Engineer: The target is a DUF2218 domain-containing protein from Nocardia, possibly just one domain of it.

Target sequence: MAGVEINDRFVRRTLDNGRVEEVLWQELSEVRIITTADGPFADDVFFVLIGARGNGCVVPHSAADTAFLMRLQQLPGFDHAKVIEAMGTVTDRQFLVWRRRN

Starting nanobody (VHH): QVQLVESGGGLVQAGGSLRLSCAASESLSSSYLVGWFRQAPGPEREFVATIRLSDGSTYYRNSVKGRFTISRDNAKNTVYLQMNNMKPEDTAVYYCAAGDNEYHRIDVFYLYWGQGTQVTVSS

This is the structural model for those sequences.
């Protein structure tokens, strides 16, 4: 299982191949949800955190604990309705749930 | 400065077949995914299929599984999309895309993009 580390400063994921994905909360520019039709025994919902540098960190829903979800929901303008829609989606889709406003 | 050039688009009748080609201007690292996205009228560009150059692993949108096959010819720096049993809903501009990433369905992680080739499926 790939490790996900979430704290007040960043979200970081270390993949099985040793690659490290990291997005600082302060550099976060966009959050998307990706849904897939991959079936009941694989992750089918992913949070995609996109930083201003074009860097990204992908957090499977199975790795998204309460602290992570609460932190996302505190982002100004976070689209809770789109999250609910995404959680009910069983097809391959993308949902833009937050974009940084200047 | 990798350039990707699509070819093979066109008009096909429902139930027919079409093969798209994506030629890269130079060899890509074996860690790259090379694949296809499509855009019909509307805001969303959708993932179609991709292949990992290192091990040939393939990934497909569910709606095309069993009808579309992605393959590669590393000697020609070319990736192919064989589209069989085509349906009107397959009508779109098809874009070739390449990127060194772990997230085959996510367009923002693909670095290089072709100009697109129109595919039209008539009934």

Analyst: All the structures and binding outcomes here are computed predictions, not measurements.

Engineer: With each chain numbered sequentially, what does V108W in the binder's CDR3 do?

Analyst: It is expected to hurt, so the starting design stays. Tryptophan is much bulkier than valine, but neither design has a reliable placement on the target, so no contact can explain the loss.

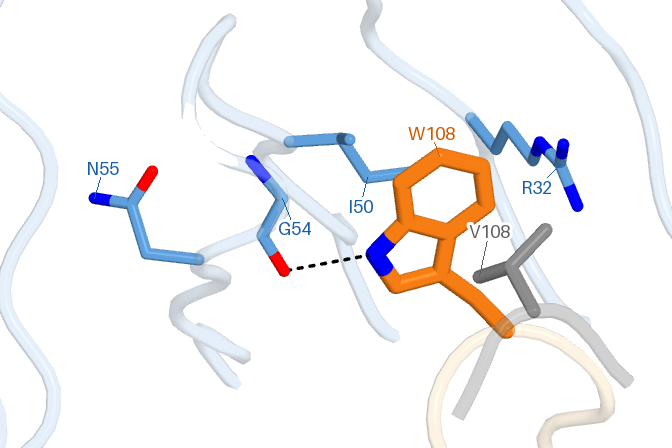
V108W is shown near target R32, I50, G54 and N55, with the old side chain gray, the new one orange and target residues blue. The close-ups each come from a single predicted structure, whose polar contacts are dashed; only those that persist from model to model count as bonds in the text.

Engineer: What about D100S, I106L and F109Y together, all in CDR3?

Analyst: Predicted binding is reduced, and we keep the start. The variant removes a charge, reshapes a hydrophobic side chain and adds a hydroxyl to a ring. Its placement remains uncertain, and no single replacement can be blamed.

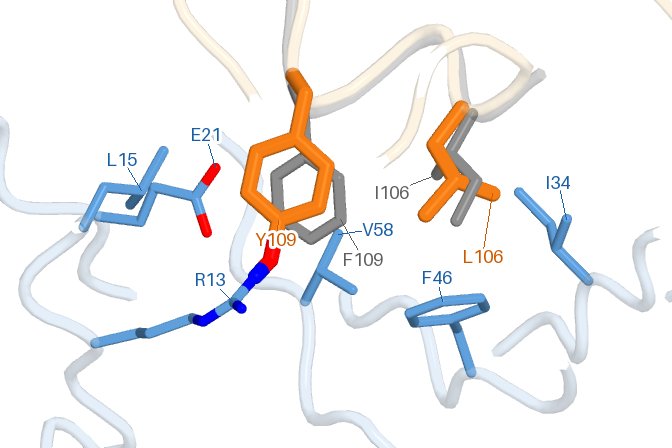
F109Y and I106L appear near target R13, L15, E21, I34, F46 and V58, with the old binder laid onto the new pose.

Engineer: And D100N alone?

Analyst: That leaves predicted binding about unchanged, so it is not adopted. Asparagine keeps aspartate's shape without its charge, and the binder still finds no dependable position.

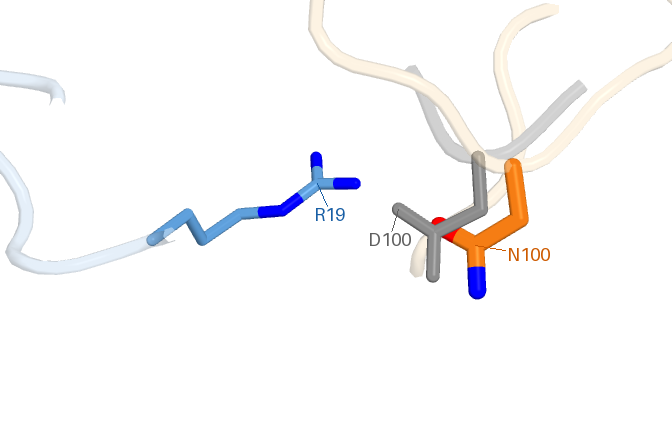
D100N is shown with target R19.

Engineer: How does D100E compare?

Analyst: Predicted binding again holds roughly level, and the start remains the best design so far. Glutamate keeps the charge and reaches farther, but it only grazes the target's R19.

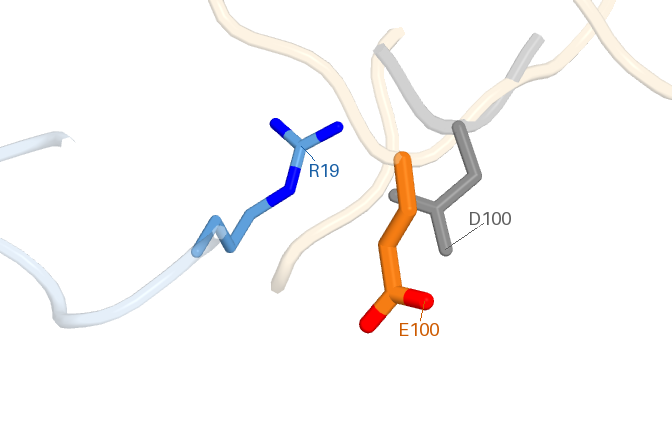
D100E is drawn beside target R19.

Engineer: What happens with L111Q, toward the end of CDR3?

Analyst: Predicted binding is improved, making this the best design so far. The binder now settles onto the target, although Q111 itself makes no lasting contact with it. The polar side chain may favor a useful loop conformation, but the contacts don't explain the gain.

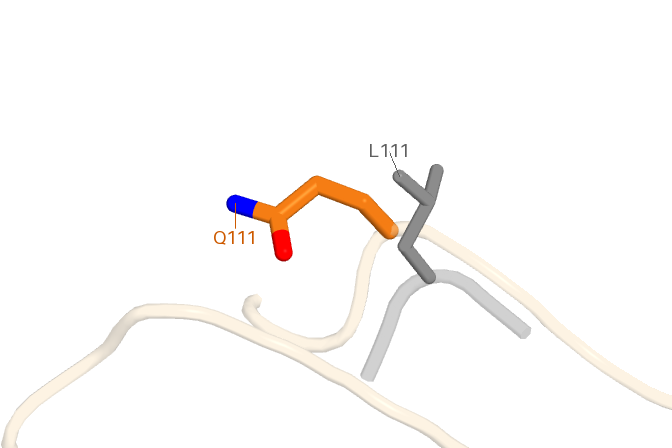
L111Q is shown with no target residue close enough to draw.

Engineer: With Q111 in place, what does I106T do?

Analyst: This replacement is expected to hurt and is set aside. The binder's I106 rests against I34 and V48, hydrophobic residues on the target's strands. With threonine, the placement becomes uncertain again. A smaller, more polar side chain probably gives up packing that this version of the loop relies on.

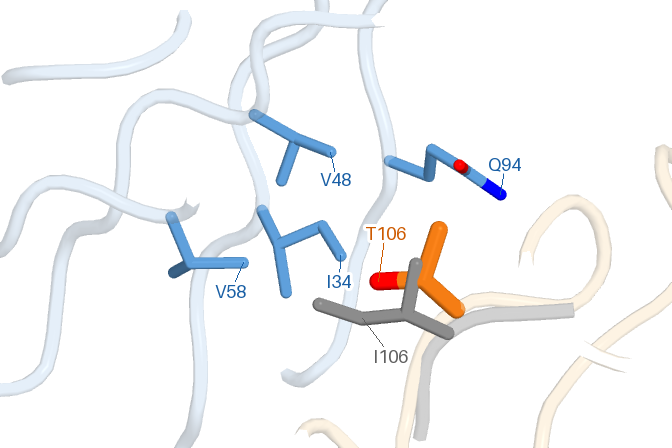
I106T is shown among target I34, V48, V58 and Q94.

Engineer: And I106V at the same position?

Analyst: Predicted binding is essentially unchanged, so isoleucine stays. Valine still lies against target I34 and V48. Elsewhere, the binder's framework gains a salt bridge from E44 to target R93 and a hydrogen bond from R61 to the backbone of target D92, while the binder's D100 loses its backbone hydrogen bond to target R19. Since valine is about the size of threonine, polarity seems the likelier problem in the previous variant.

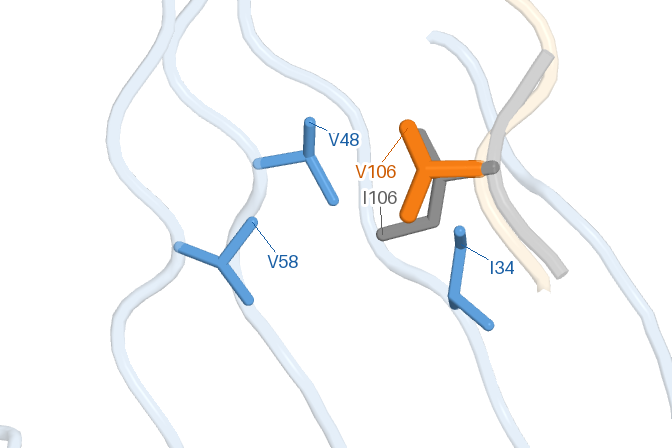
I106V is shown with target I34, V48 and V58.

Engineer: What does Y103H in CDR3 give?

Analyst: It is expected to help, and it joins L111Q in the best design so far. Tyrosine hydrogen bonds to target R13 and E21 and lies against L15, E21 and V58. Histidine keeps the hydrogen bond to E21 and the packing with E21 and V58, but gives up R13 and L15. The binder's E102 now leans on target R19, while D100 loses its backbone hydrogen bond to that arginine. The smaller ring may let the loop sit more comfortably while still offering E21 a polar partner.

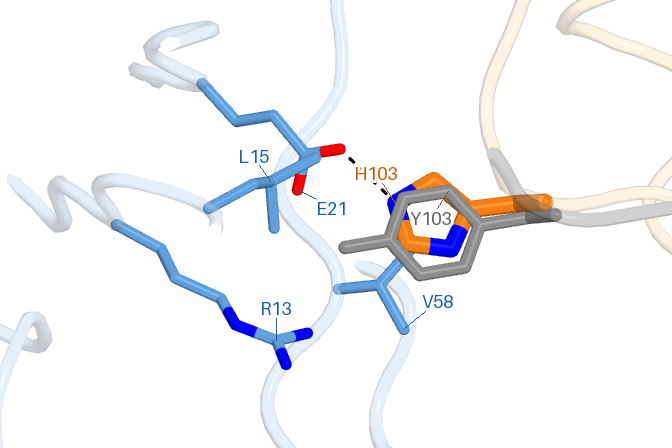
Y103H is drawn with target R13, L15, E21 and V58.

Engineer: How does F109W, also in CDR3, fare on that design?

Analyst: Predicted binding is sharply reduced, so we keep phenylalanine. It lies over target G56 and V58, where glycine's lack of a side chain leaves room for a flat ring. With tryptophan, the binder has no trustworthy placement. The larger ring may not fit alongside the loop's current residues.

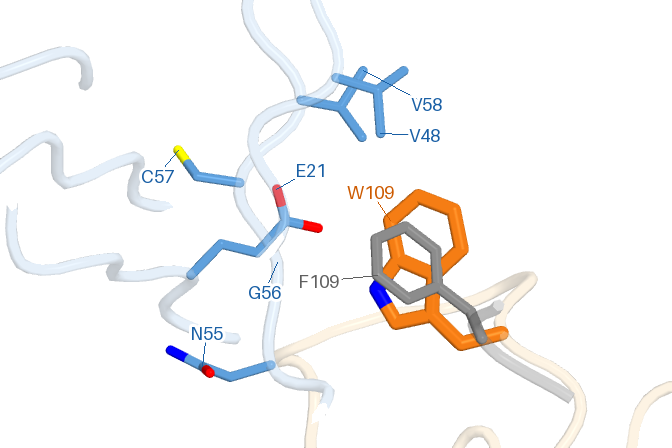
F109W appears near target E21, V48, N55, G56, C57 and V58, with the variant laid onto the earlier design's pose.

Engineer: What about I106M, D107W and V108Y, a run of CDR3 neighbors?

Analyst: Together they are expected to hurt badly, and none is kept. Methionine retains isoleucine's contacts with target I34, V48 and V58 and adds F46. Tyrosine keeps valine's contact with target I50 and adds R32. But the binder's D107 had a salt bridge to R32, and tryptophan there merely brushes target Q94. Losing that bridge is a plausible cause, even though the binder's E44 now pairs with R32, but this variant can't separate the replacements. Broader contact evidently doesn't guarantee better predicted binding.

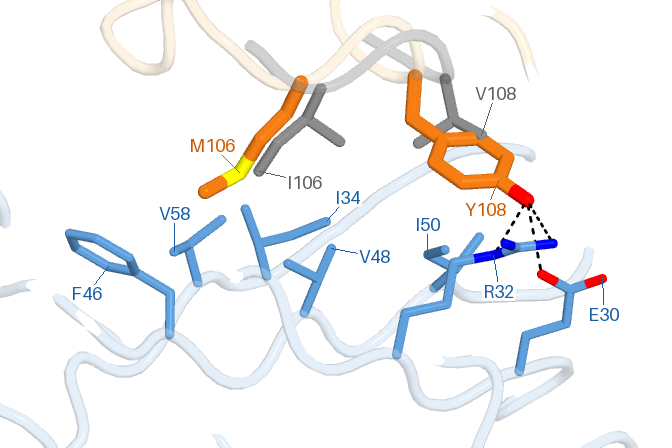
I106M and V108Y are shown with target E30, R32, I34, F46, V48, I50 and V58.

Engineer: Back at position 100, what does D100T do?

Analyst: Predicted binding stays about the same, and aspartate is retained. In the best design so far, D100 forms a salt bridge with target R19. Threonine makes no consistent contact, and the binder's I106 also slips off target V58. That bridge therefore seems dispensable, perhaps because an exposed charge pair gains little over contact with water.

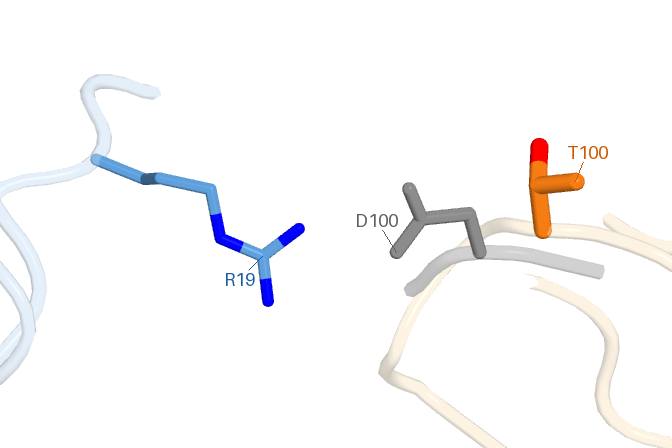
D100T is shown beside target R19.

Engineer: What happens when H104Y, I106T and F109W go into CDR3 together?

Analyst: Predicted binding is improved, and all three enter the best design so far. Position 104 has no persistent target contact as either histidine or tyrosine. T106 keeps isoleucine's contact with target I34, gives up V48 and V58, and hydrogen bonds to Q94. W109 covers target G56 and V58 as phenylalanine did, extends to V48, and hydrogen bonds to the backbone of G54. The binder's V108 also gains contact with target R32.

I106T and F109W were each expected to hurt alone in earlier designs. They may complement each other, with the smaller threonine vacating space at V48 that tryptophan fills. That is an inference, and Y104 could also matter by shaping the loop.

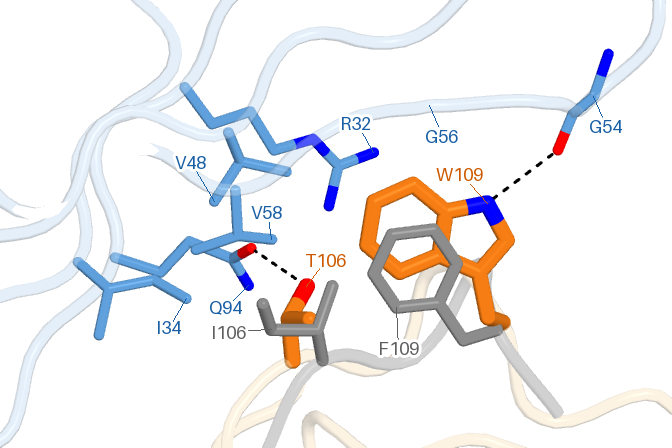
F109W and I106T are drawn with target R32, I34, V48, G54, G56, V58 and Q94.

Engineer: On this new design, how does D100Y do?

Analyst: It greatly reduces predicted binding and is dropped. The salt bridge to target R19 disappears and the binder takes a different pose. Tyrosine lies against target E21, G56 and C57, with hydrogen bonds to E21 and the G56 backbone. Those contacts intrude on the area that the binder's H103 and W109 were using. Since asparagine and threonine were tolerated here, the bulky ring is a likelier cause than the missing charge.

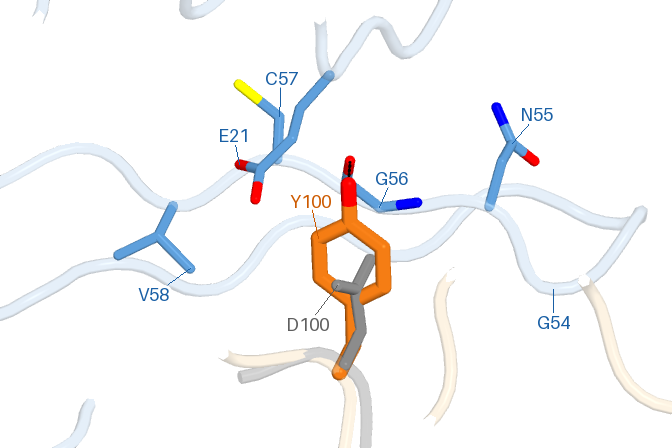
D100Y appears near target E21, G54, N55, G56, C57 and V58, with the old binder laid onto the new pose.

Engineer: What does D107Q do?

Analyst: A large drop in binding is predicted, so D107 stays. Aspartate forms a salt bridge with R32 on a target strand, whereas the glutamine variant can't be placed reliably. Glutamine is both neutral and longer, so charge and reach could each contribute.

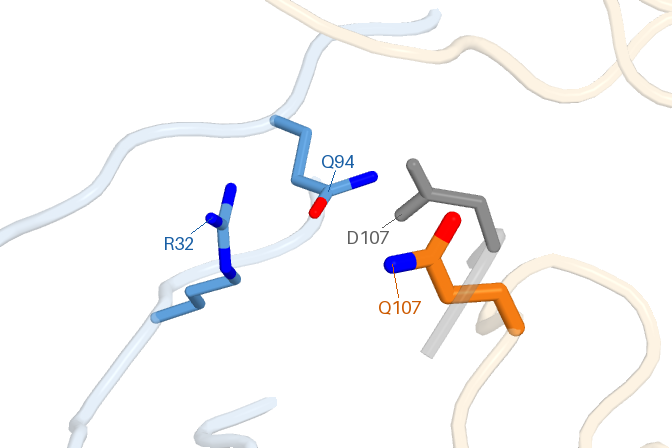
D107Q is shown with target R32 and Q94.

Engineer: And H103K?

Analyst: This is expected to hurt severely, and histidine is kept. H103 hydrogen bonds to target E21 and nestles against E21 and V58. Lysine might seem a natural partner for a glutamate, yet the pose becomes uncertain. A flexible chain probably can't reproduce the ring's packing, and its positive charge may be unwelcome near target R13 and R19.

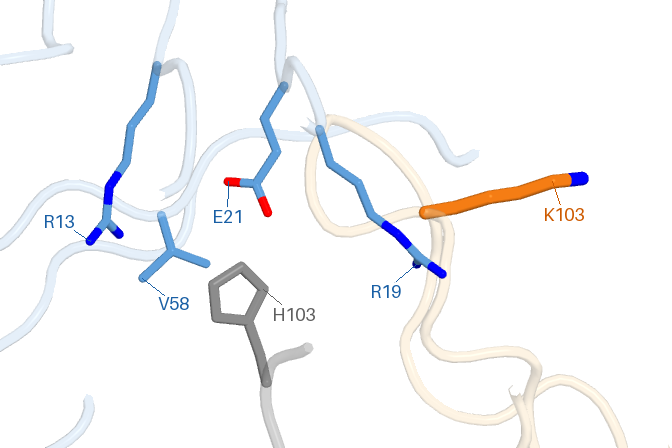
H103K appears near target R13, R19, E21 and V58, with the variant laid onto the earlier design's pose.

Engineer: What about D107N?

Analyst: Predicted binding is reduced, though less than with glutamine, and we stay with aspartate. Asparagine hydrogen bonds to target R32 and Q94 but can't form the salt bridge. Because its shape is so close to aspartate's, the result suggests that the negative charge itself matters here. Glutamine's extra length may add a further penalty.

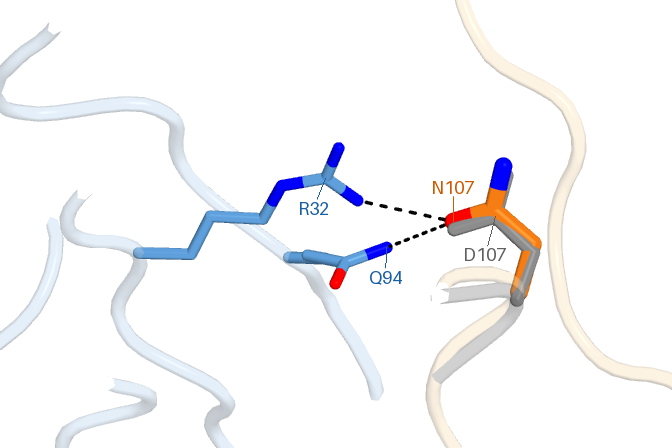
D107N is drawn beside target R32 and Q94.

Engineer: How does N101T in CDR3 turn out?

Analyst: It is expected to help and is carried into the best design so far. Asparagine only skims target R19, and threonine has no regular target contact. Over in the binder's framework, N62 comes to rest against D92 in a target loop. The branched threonine may restrain CDR3 and adjust how the whole binder sits, but its own contacts offer no explanation.

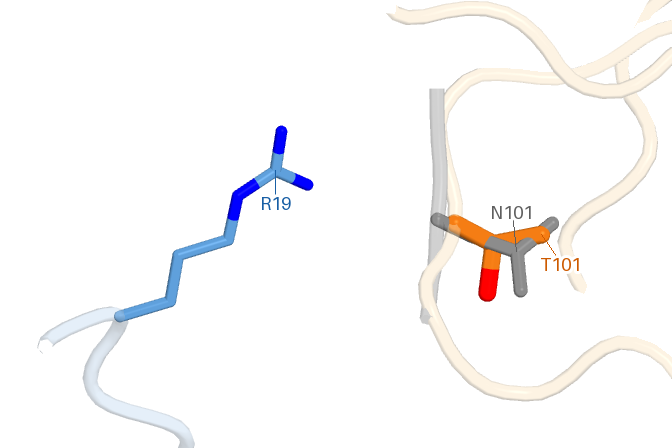
N101T is shown with target R19.

Engineer: What about its neighbor, with E102Y?

Analyst: Predicted binding is reduced, so glutamate remains. E102 lies along target L15 and R19, hydrogen bonds to N17 in a target loop, and forms a salt bridge with R19. Tyrosine retains only the L15 contact, and the binder's N62 loses its packing against target D92. This site seems to suit glutamate's combination of a short nonpolar stem and a charged tip.

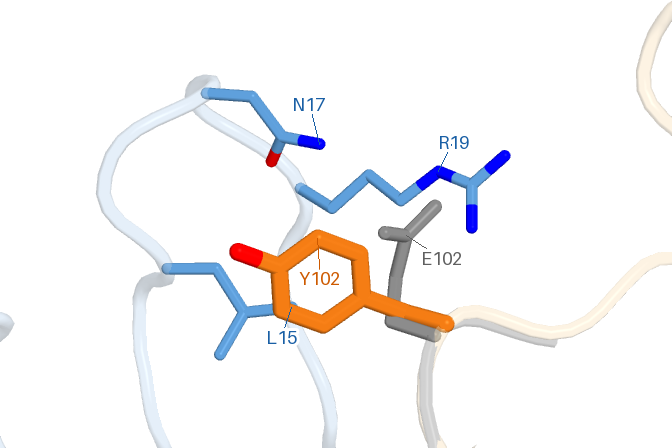
E102Y is drawn with target L15, N17 and R19.

Engineer: And W109F, which restores the starting residue?

Analyst: Predicted binding falls steeply, so tryptophan stays. Phenylalanine still covers target V48, G56 and V58, but it lacks the ring NH that hydrogen bonds to the G54 backbone. The binder's T106 also loses its hydrogen bond to target Q94, and V108 loses contact with target R32. This variant isolates W109 as important in the present loop, where it appears to hold its neighbors in position. The same residue was expected to hurt badly alongside H104 and I106, so its value depends on its surroundings.

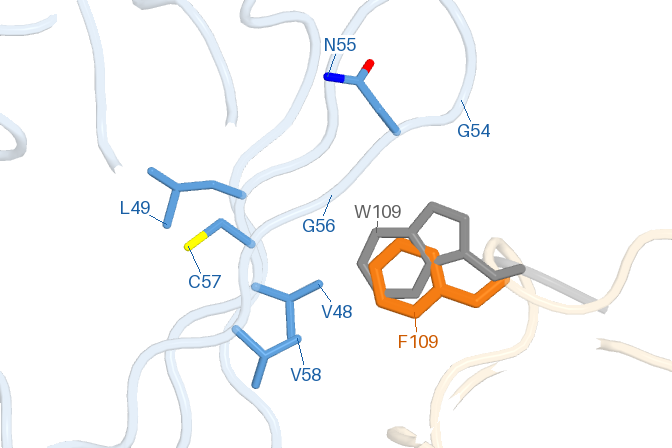
W109F is shown with target V48, L49, G54, N55, G56, C57 and V58.

Engineer: Which design is best overall?

Analyst: The one carrying N101T, Y103H, H104Y, I106T, F109W and L111Q. Its predicted binding is greatly improved over the start, and its modelled interface is confident.

Final sequence: QVQLVESGGGLVQAGGSLRLSCAASESLSSSYLVGWFRQAPGPEREFVATIRLSDGSTYYRNSVKGRFTISRDNAKNTVYLQMNNMKPEDTAVYYCAAGDTEHYRTDVWYQYWGQGTQVTVSS

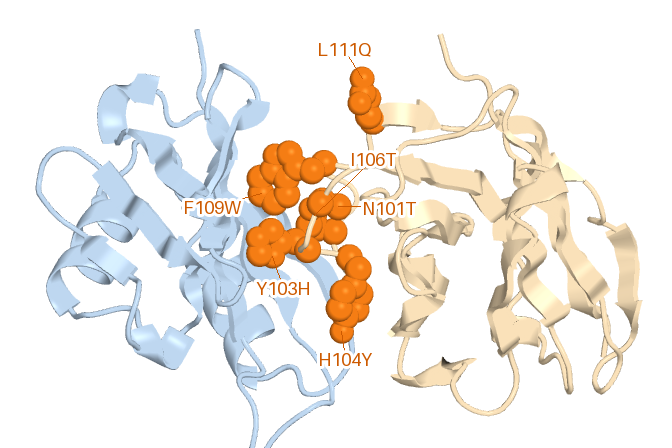
The whole final complex is shown with the target pale blue, the binder pale orange and the side chains that differ from the start as orange spheres.

Engineer: What does this target want from a binder?

Analyst: The predictions favor a CDR3 that covers the hydrophobic patch on the target's strands and pairs with the charges around it. At binder position 109 they favor tryptophan, lying over target V48, G56 and V58 and bonding to the G54 backbone. That preference appears in a loop with Y104 and a small, polar T106, which meets target I34 and Q94. The binder's V108 adds contact with target I50 and R32.

Around that patch, they favor a short acid at binder position 107 for target R32, a glutamate at 102 for target R19 and N17, and a compact, hydrogen-bonding ring at 103 for target E21. The binder's R105 forms salt bridges with target D38 and D92, while framework E44 pairs with target R93, and R61 and N62 meet the loop at target D92. No variant tests those supporting residues. Threonine at binder position 101 and glutamine at 111 are favored too, apparently indirectly.

The predictions argue against removing the charge at binder position 107, putting lysine at 103, or putting tyrosine at 100 or 102, although 100 otherwise tolerates modest changes. They also argue against judging 106 and 109 separately, since replacements expected to hurt alone can be part of a combination expected to help.